The target was an anti-sigma factor antagonist from an unclassified Marinomonas, or possibly one domain of it. Its site was a helical surface mixing nonpolar, polar and charged side chains, and the binder was a nanobody.

Target sequence: MIMQTQYDEKKHALVIQIEGRFDFSCHKAFKDAYSSVESNCKFELDMTKVTYVDSSALGMLLLLRDYAGGDQGEIVLSHCNDAVEKILRIANFDRLFSLH

Starting nanobody: QVQLVESGGGLVQAGGSLRLACIASGRSISFFSMAWFRQAPGKEREFVAAINWDGGSTYYGESVKGRFTISRDNAKNTVYLQMNRLKPEDTAVYFCAAGFFAPGTEATEEDVEFWGQGTQVTVSS

Predicted starting complex, target first:
């Protein structure tokens, strides 16, 4: 698993790029990534290279949402493959996150 | 936001049994690995048992293996610790913990996101 971040000043957004399995092992890296910026910025998770998510990854997304202010936060999950998007929609995460 | 509340502690004679429950609120525990830790007076908190998010993998501290059983009921948002053949050395405050632990291994406190307040277990000789 590879996780890289880039802050986009124009968008006021932290872009987190995740590659490979987004699972329980990503916990510390993911928390360190989003907690490195103010909670009021936008978050974009680039899921282009994500091949797998587990239940822990869903839990980690919910903790990111808590950090970002719940309903007040703006979080985008971009470029999920069909399998990952299906998992997210079955869990009703399309109601909590923007899927693009 | 997950709140964890332990119950079922108390005073028991050596050789007896107790069942602890940890009831979660705010969010489903189906997203978390769960664990029990304990802290005896004057000692550092120590790992007791862990169970992954779906119950498919468990792991036990060496001192409780074979006597304690961790289980979960995600529909009730509850984790249990069945404690059998209790010894005075099991006397401690028992803490429920939620986090993201590797399956089949000892949980570490670094990976805990939420702690319960603890419940006292006292085993008399």
């Amino acid at each position: 698993m590879i996780m890289q971040t880039q802050y986009d000043e124009k968008k006021h957004a932290l872009v987190i790029q995740i590659e490979g399995r987004f699972d329980f092992s990503c916990h510390k890296a993911f928390k360190d990534a989003y907690s490195s910026v103010e909670s009021n910025c936008k978050f974009e998770l680039d899921m282009t290279k994500v091949t797998y998510v587990d239940s822990s990854a869903l839990g980690m997304l919910l903790l990111l949402r808590d950090y970002a202010g719940g309903d007040q936060g703006e979080i985008v999950l971009s470029h999920c493959n069909d399998a990952v998007e299906k998992i997210l929609r079955i869990a009703n995460f399309d109601r909590l996150f923007s899927l693009h | 936001q997950v709140q964890l509340v332990e119950s079922g502690g108390g005073l028991v004679q050596a050789g007896g049994s107790l069942r602890l429950a940890c009831i979660a609120s705010g969010r489903s525990i189906s997203f978390f690995s769960m664990a029990w830790f304990r802290q005896a007076p004057g000692k550092e908190r120590e790992f007791v048992a862990a169970i992954n998010w779906d119950g498919g993998s468990t792991y036990y501290g060496e001192s409780v293996k074979g006597r304690f059983t961790i289980s979960r009921d995600n529909a009730k948002n509850t984790v249990y610790l069945q404690m059998n053949r209790l010894k005075p050395e099991d006397t401690a405050v028992y803490f429920c913990a939620a986090g993201f632990f590797a399956p089949g291994t000892e949980a570490t406190e670094e990976d805990v996101e939420f702690w319960g307040q603890g419940t006292q277990v006292t085993v008399s000789s």

The site included target F24, H27, K28, S55, S56, L58, G59, M60, L62, L63, D66 and F93. Numbering ran sequentially along each chain, without an antibody scheme. However plausible, the structures and binding effects below were all computed, never measured. Each round compared a mutation with the incumbent, the best design so far.

The first round tried S30T in CDR1, where the serine made a backbone hydrogen bond to target S55. Relative to the starting design, the mutation lowered predicted affinity. Threonine kept no steady contact, although binder F31 reached target S55 and binder D111 paired with target K28. Its branched side chain may have disturbed the loop.

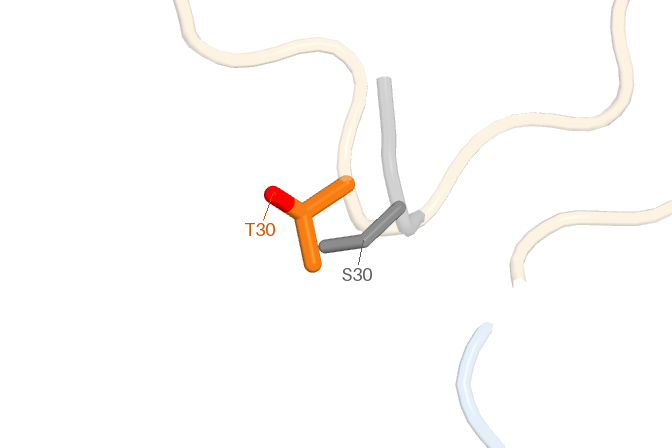
S30T, with the old side chain gray and the new orange; target residues, blue in close-ups, were too distant to draw. Dashes in these pictures mark polar contacts in a single prediction; the text follows the consensus of the predictions, so the two can differ.

G56D changed a CDR2 glycine that had no lasting contact with the target. In the modelled complex, the variant was roughly affinity-neutral, and the incumbent stayed. Aspartate found no partner either, suggesting that this position lay outside the interface.

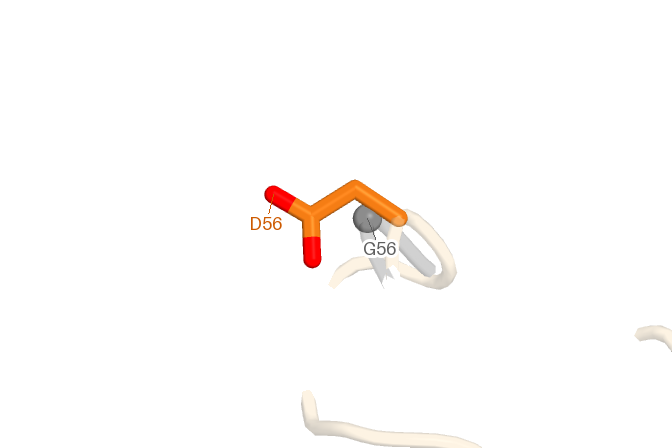
G56D, with no target residue near enough to draw.

F31M replaced a CDR1 ring that rested on target L58, G59 and L62. The binder was predicted to hold the target less firmly. Methionine traded L62 for target F93, while binder S30 lost its bond to target S55 and binder W53 left target D54. A flexible chain probably fitted this nonpolar patch less well than a flat ring.

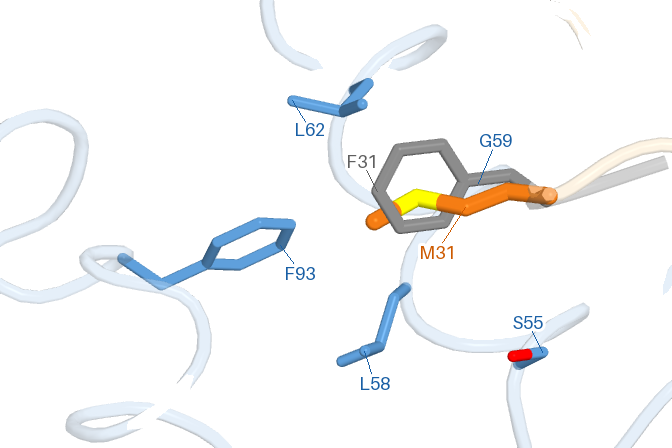
F31M beside target S55, L58, G59, L62 and F93.

F31T put a small polar residue in place of the same ring. Computed affinity went down sharply. Threonine touched target L62 and hydrogen-bonded to D66, but left L58 and G59. The binder shifted, its W53 taking over those two contacts while its Q1, R27 and S30 lost others. The ring had apparently helped to position the whole binder.

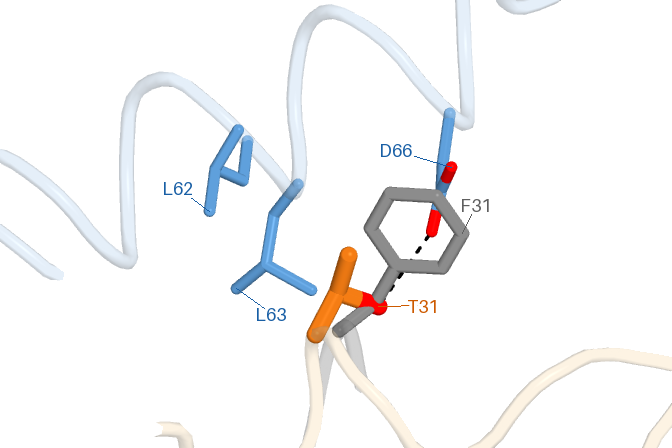
F31T near target L62, L63 and D66, with the old binder laid onto the new pose.

F101M altered a CDR3 residue that only grazed target F24. The model suggested that affinity remained about where it was, and the mutation was not kept. Methionine made equally faint contact, so this ring seemed to contribute little.

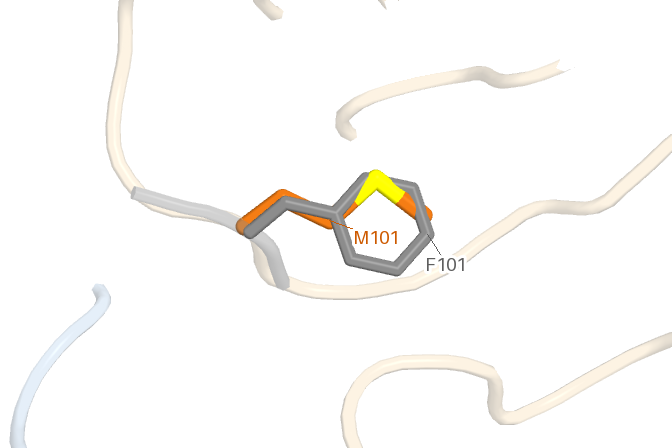
F101M, with no target residue within drawing distance.

A102W enlarged a CDR3 alanine that lay against target F24. Compared with the incumbent, it greatly lowered predicted affinity. Tryptophan still touched F24 and gained no other partner. The contacts did not explain the loss, though crowding was a possibility.

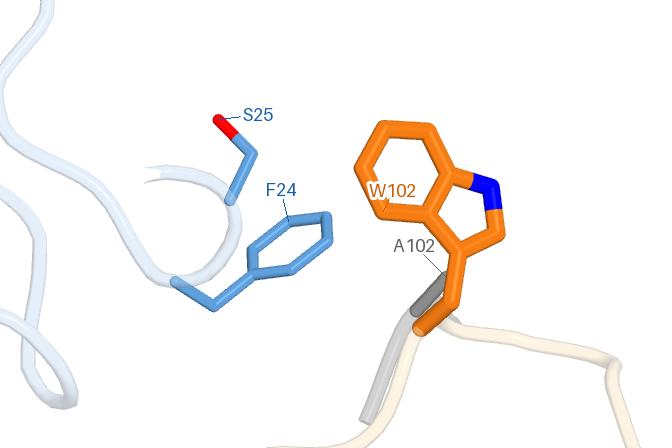
A102W beside target F24 and S25.

R27K exchanged one positive side chain for another in CDR1, where arginine touched target L62 and formed a salt bridge with D66. The change was modelled as affinity-enhancing, and the variant became the incumbent. Lysine kept both interactions and also reached target L63. Its slimmer tip may have settled more easily beside the leucines.

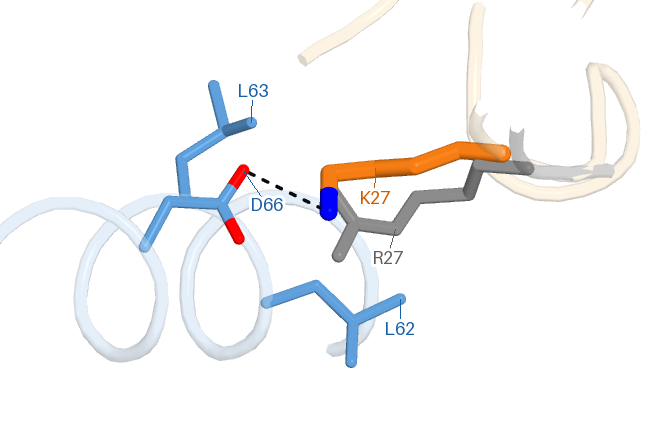
R27K with target L62, L63 and D66.

F100I, made on the R27K background, replaced a CDR3 ring that spanned target H27, S56, G59, M60 and L63. The binder was expected to hold the target far less firmly. Isoleucine touched target F24 but lost S56 and L63, and binder F31 and E113 also lost packing. A short, branched chain probably could not cover the same surface.

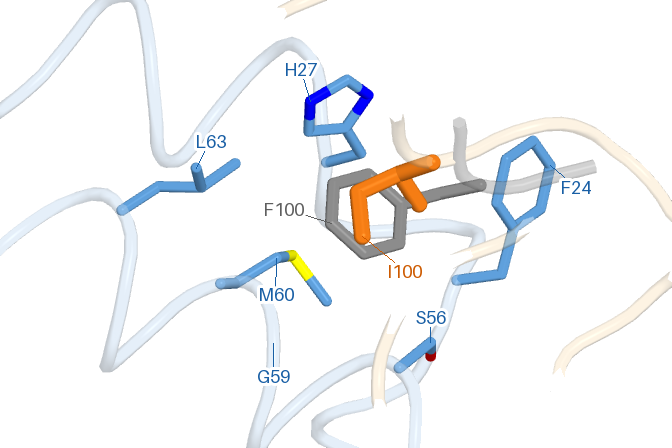
F100I among target F24, H27, S56, G59, M60 and L63.

E113I removed a CDR3 glutamate that hydrogen-bonded to target H27, formed a salt bridge with K31 and touched L63. The predicted change in binding was an increase, making R27K+E113I the incumbent. Isoleucine kept only the L63 contact, but binder D111 now hydrogen-bonded to target H27 and paired with target K28. A nonpolar residue plausibly suited the leucine while a nearby acid took over the polar work.

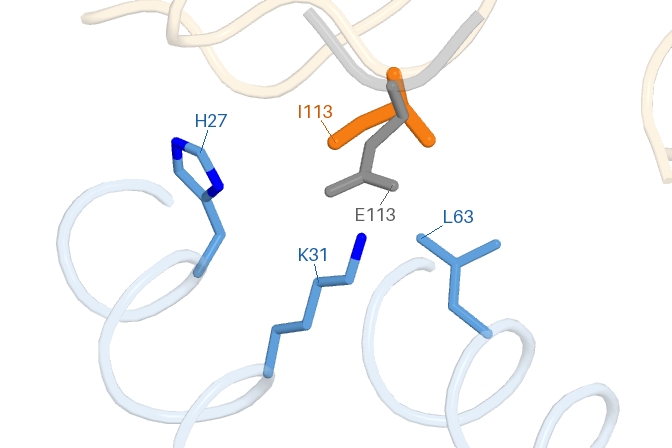
E113I beside target H27, K31 and L63.

I113D put an acid back where isoleucine leaned on target L63. Modelled affinity fell steeply. Aspartate recovered glutamate's interactions with target H27 and K31, but binder D111 lost its hydrogen bond to H27. Binder W53 also lost packing, and binder K27 came near the like-charged target R65. The restored bonds seemingly did not repay these costs.

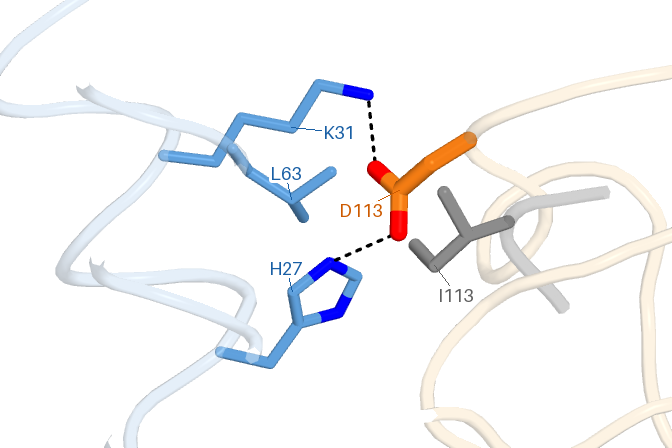
I113D beside target H27, K31 and L63.

F31W enlarged the ring that now covered target L58, G59, L62 and F93. The model put affinity lower than before. Tryptophan kept those partners and added target S55 and A91, while binder W53 gained a hydrogen bond to S55. The contacts alone did not explain the decline; the larger ring may have fitted awkwardly.

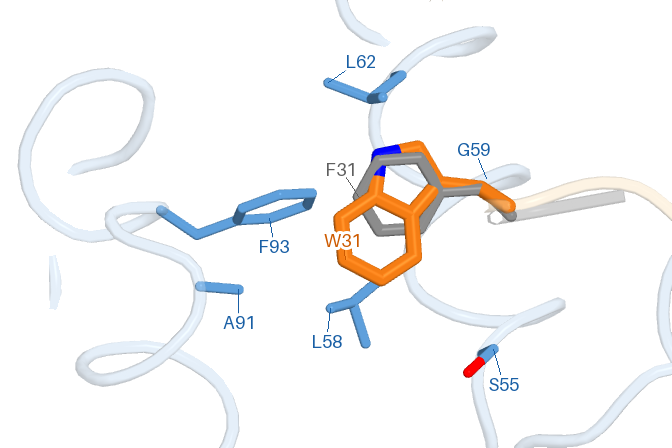
F31W among target S55, L58, G59, L62, A91 and F93.

A102G removed the methyl group resting on target F24. Predicted affinity stayed near baseline, and alanine was retained. Glycine scarcely reached F24. Together with A102W, this suggested that the position tolerated losing a small contact much better than gaining bulk.

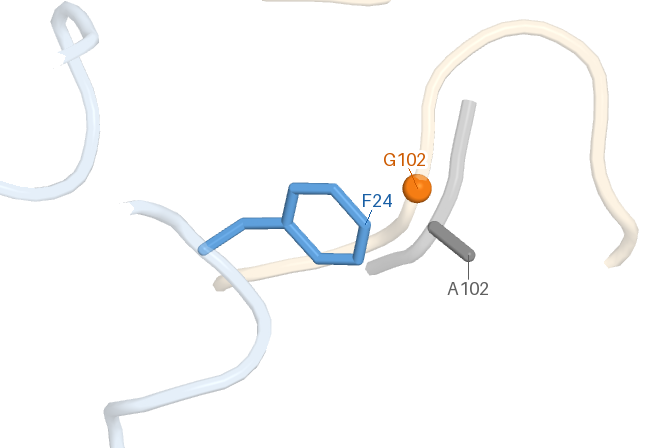
A102G beside target F24.

F100R introduced a charge where the ring met target F24, H27, S56, G59, M60 and L63. The variant was computed to be strongly affinity-reducing. The binder adopted a different pose, with arginine hydrogen-bonding to the backbone of target D71 and G73 and lying against R95, L96 and F97. The original, largely nonpolar surface presumably could not accommodate a buried charge.

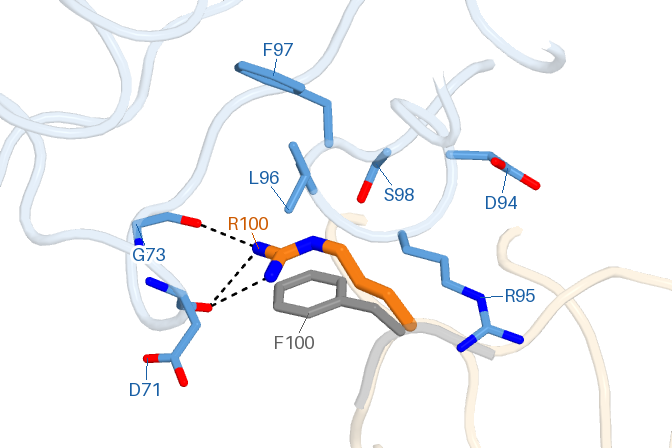
F100R near target D71, G73, R95, L96 and F97, with the old binder laid onto the new pose.

F100Y added only a hydroxyl to that same well-surrounded ring. The binder was predicted to grip the target far more weakly. No reliable pose emerged, so new contacts could not be assigned. The hydroxyl may have lacked either room or a hydrogen-bonding partner.

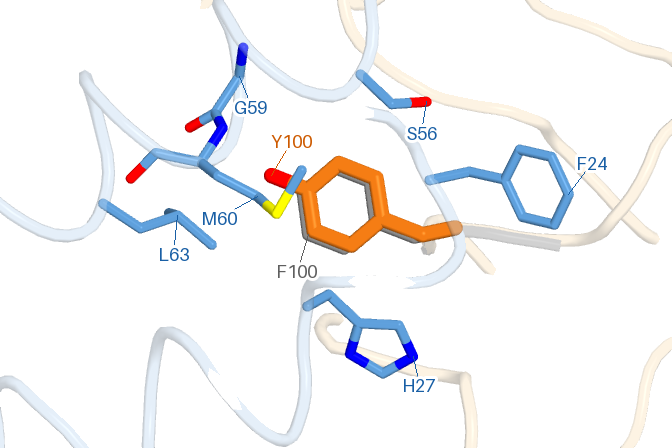
F100Y laid onto the earlier pose, among target F24, H27, S56, G59, M60 and L63.

F31R placed arginine where phenylalanine met target L58, G59, L62 and F93. The computed effect on binding was a large decrease. The binder could not be placed with confidence, perhaps because this patch offered nothing to balance a positive charge.

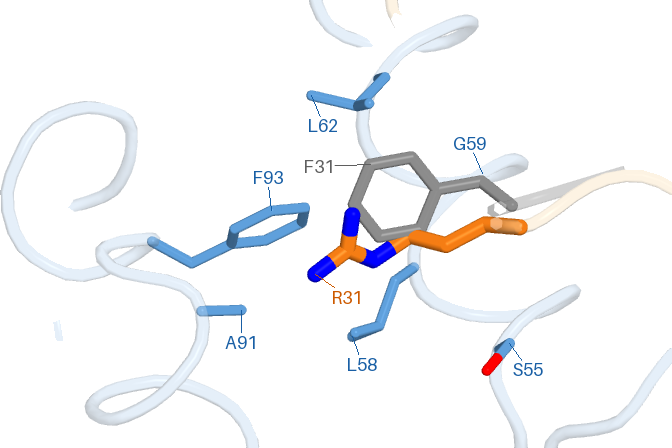
F31R laid onto the earlier pose, near target L58, G59, L62 and F93.

W53N put a small amide in place of a CDR2 tryptophan lying across target F24, D54 and S55. Predicted affinity went up, and the mutation joined R27K+E113I in the incumbent. Asparagine gave up that packing and hydrogen-bonded to target S55 and S56. These serines probably suited a compact polar partner better than a bulky ring.

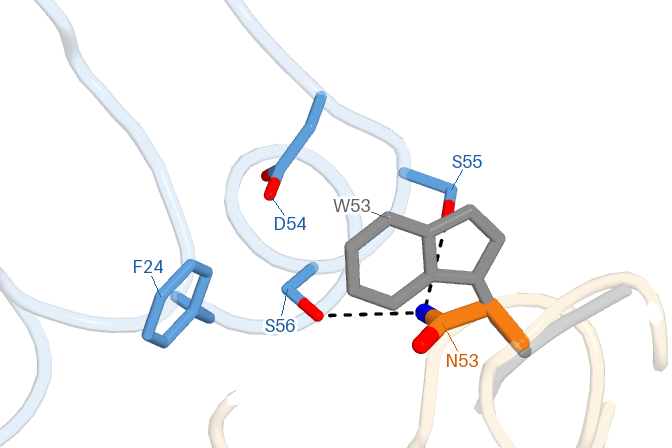
W53N with target F24, D54, S55 and S56.

F31K substituted lysine for the ring still seated on target L58, G59, L62 and F93. The model left affinity far below the incumbent's and gave no dependable pose. As with arginine, the likely cause was a charge on a nonpolar patch.

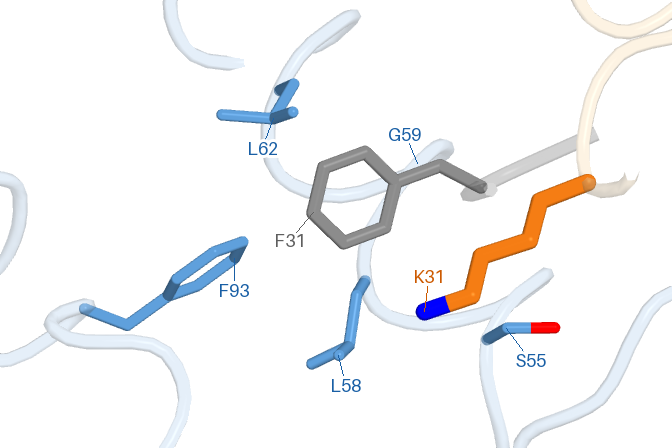
F31K near target S55, L58, G59, L62 and F93.

F100M swapped in a flexible nonpolar chain where the ring touched target F24, H27, S56, M60 and L63. Against the incumbent, it lowered predicted affinity greatly. The binder's placement became uncertain. Alongside F100I, this implied that the position needed phenylalanine's shape as well as its hydrophobicity.

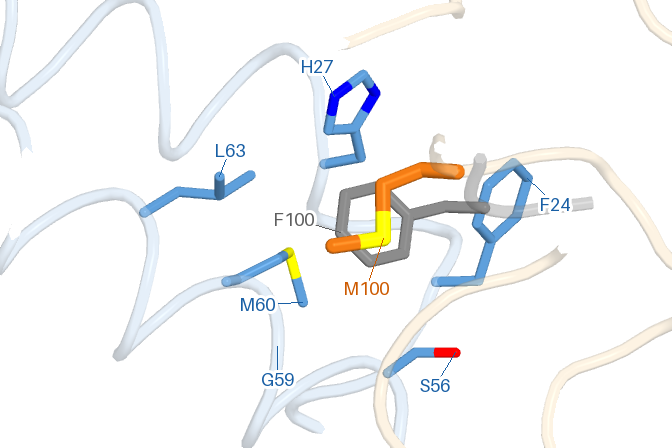
F100M among target F24, H27, S56, G59, M60 and L63.

The best design overall was R27K+W53N+E113I, with a confidently modelled interface and far better predicted binding than the start.

Final nanobody: QVQLVESGGGLVQAGGSLRLACIASGKSISFFSMAWFRQAPGKEREFVAAINNDGGSTYYGESVKGRFTISRDNAKNTVYLQMNRLKPEDTAVYFCAAGFFAPGTEATEEDVIFWGQGTQVTVSS

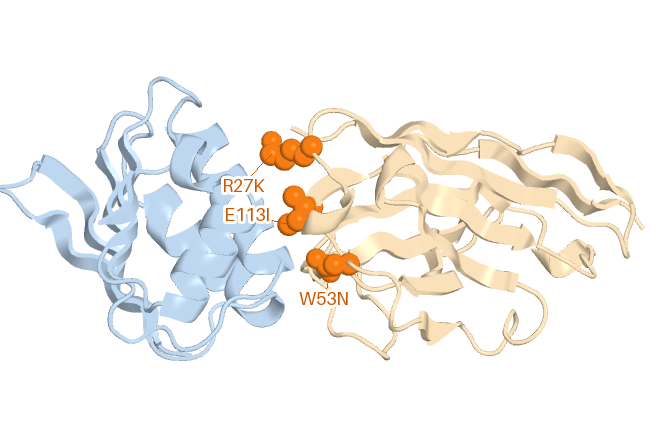
The final complex, with the target pale blue, the binder pale orange and the mutated side chains as orange spheres.

The predictions favored a binder anchored by two phenylalanines: F31 on target L58, G59, L62 and F93, and F100 on target F24, H27, S56, M60 and L63. Binder A102 and P103 added packing on target F24, as did binder F114 on target L63.

Around this core, they favored matched polar partners: lysine at binder 27 for target D66, asparagine at binder 53 for target S55 and S56, and binder E110 and D111 for target K28, with D111 also bonding to target H27. Isoleucine was preferred to either acid at binder 113, perhaps indirectly, since it had no steady contact in the final complex. The changes to avoid were threonine at binder 30, a bulky residue at 102, aspartate at 113 and, above all, replacing either anchoring phenylalanine, even with another aromatic residue.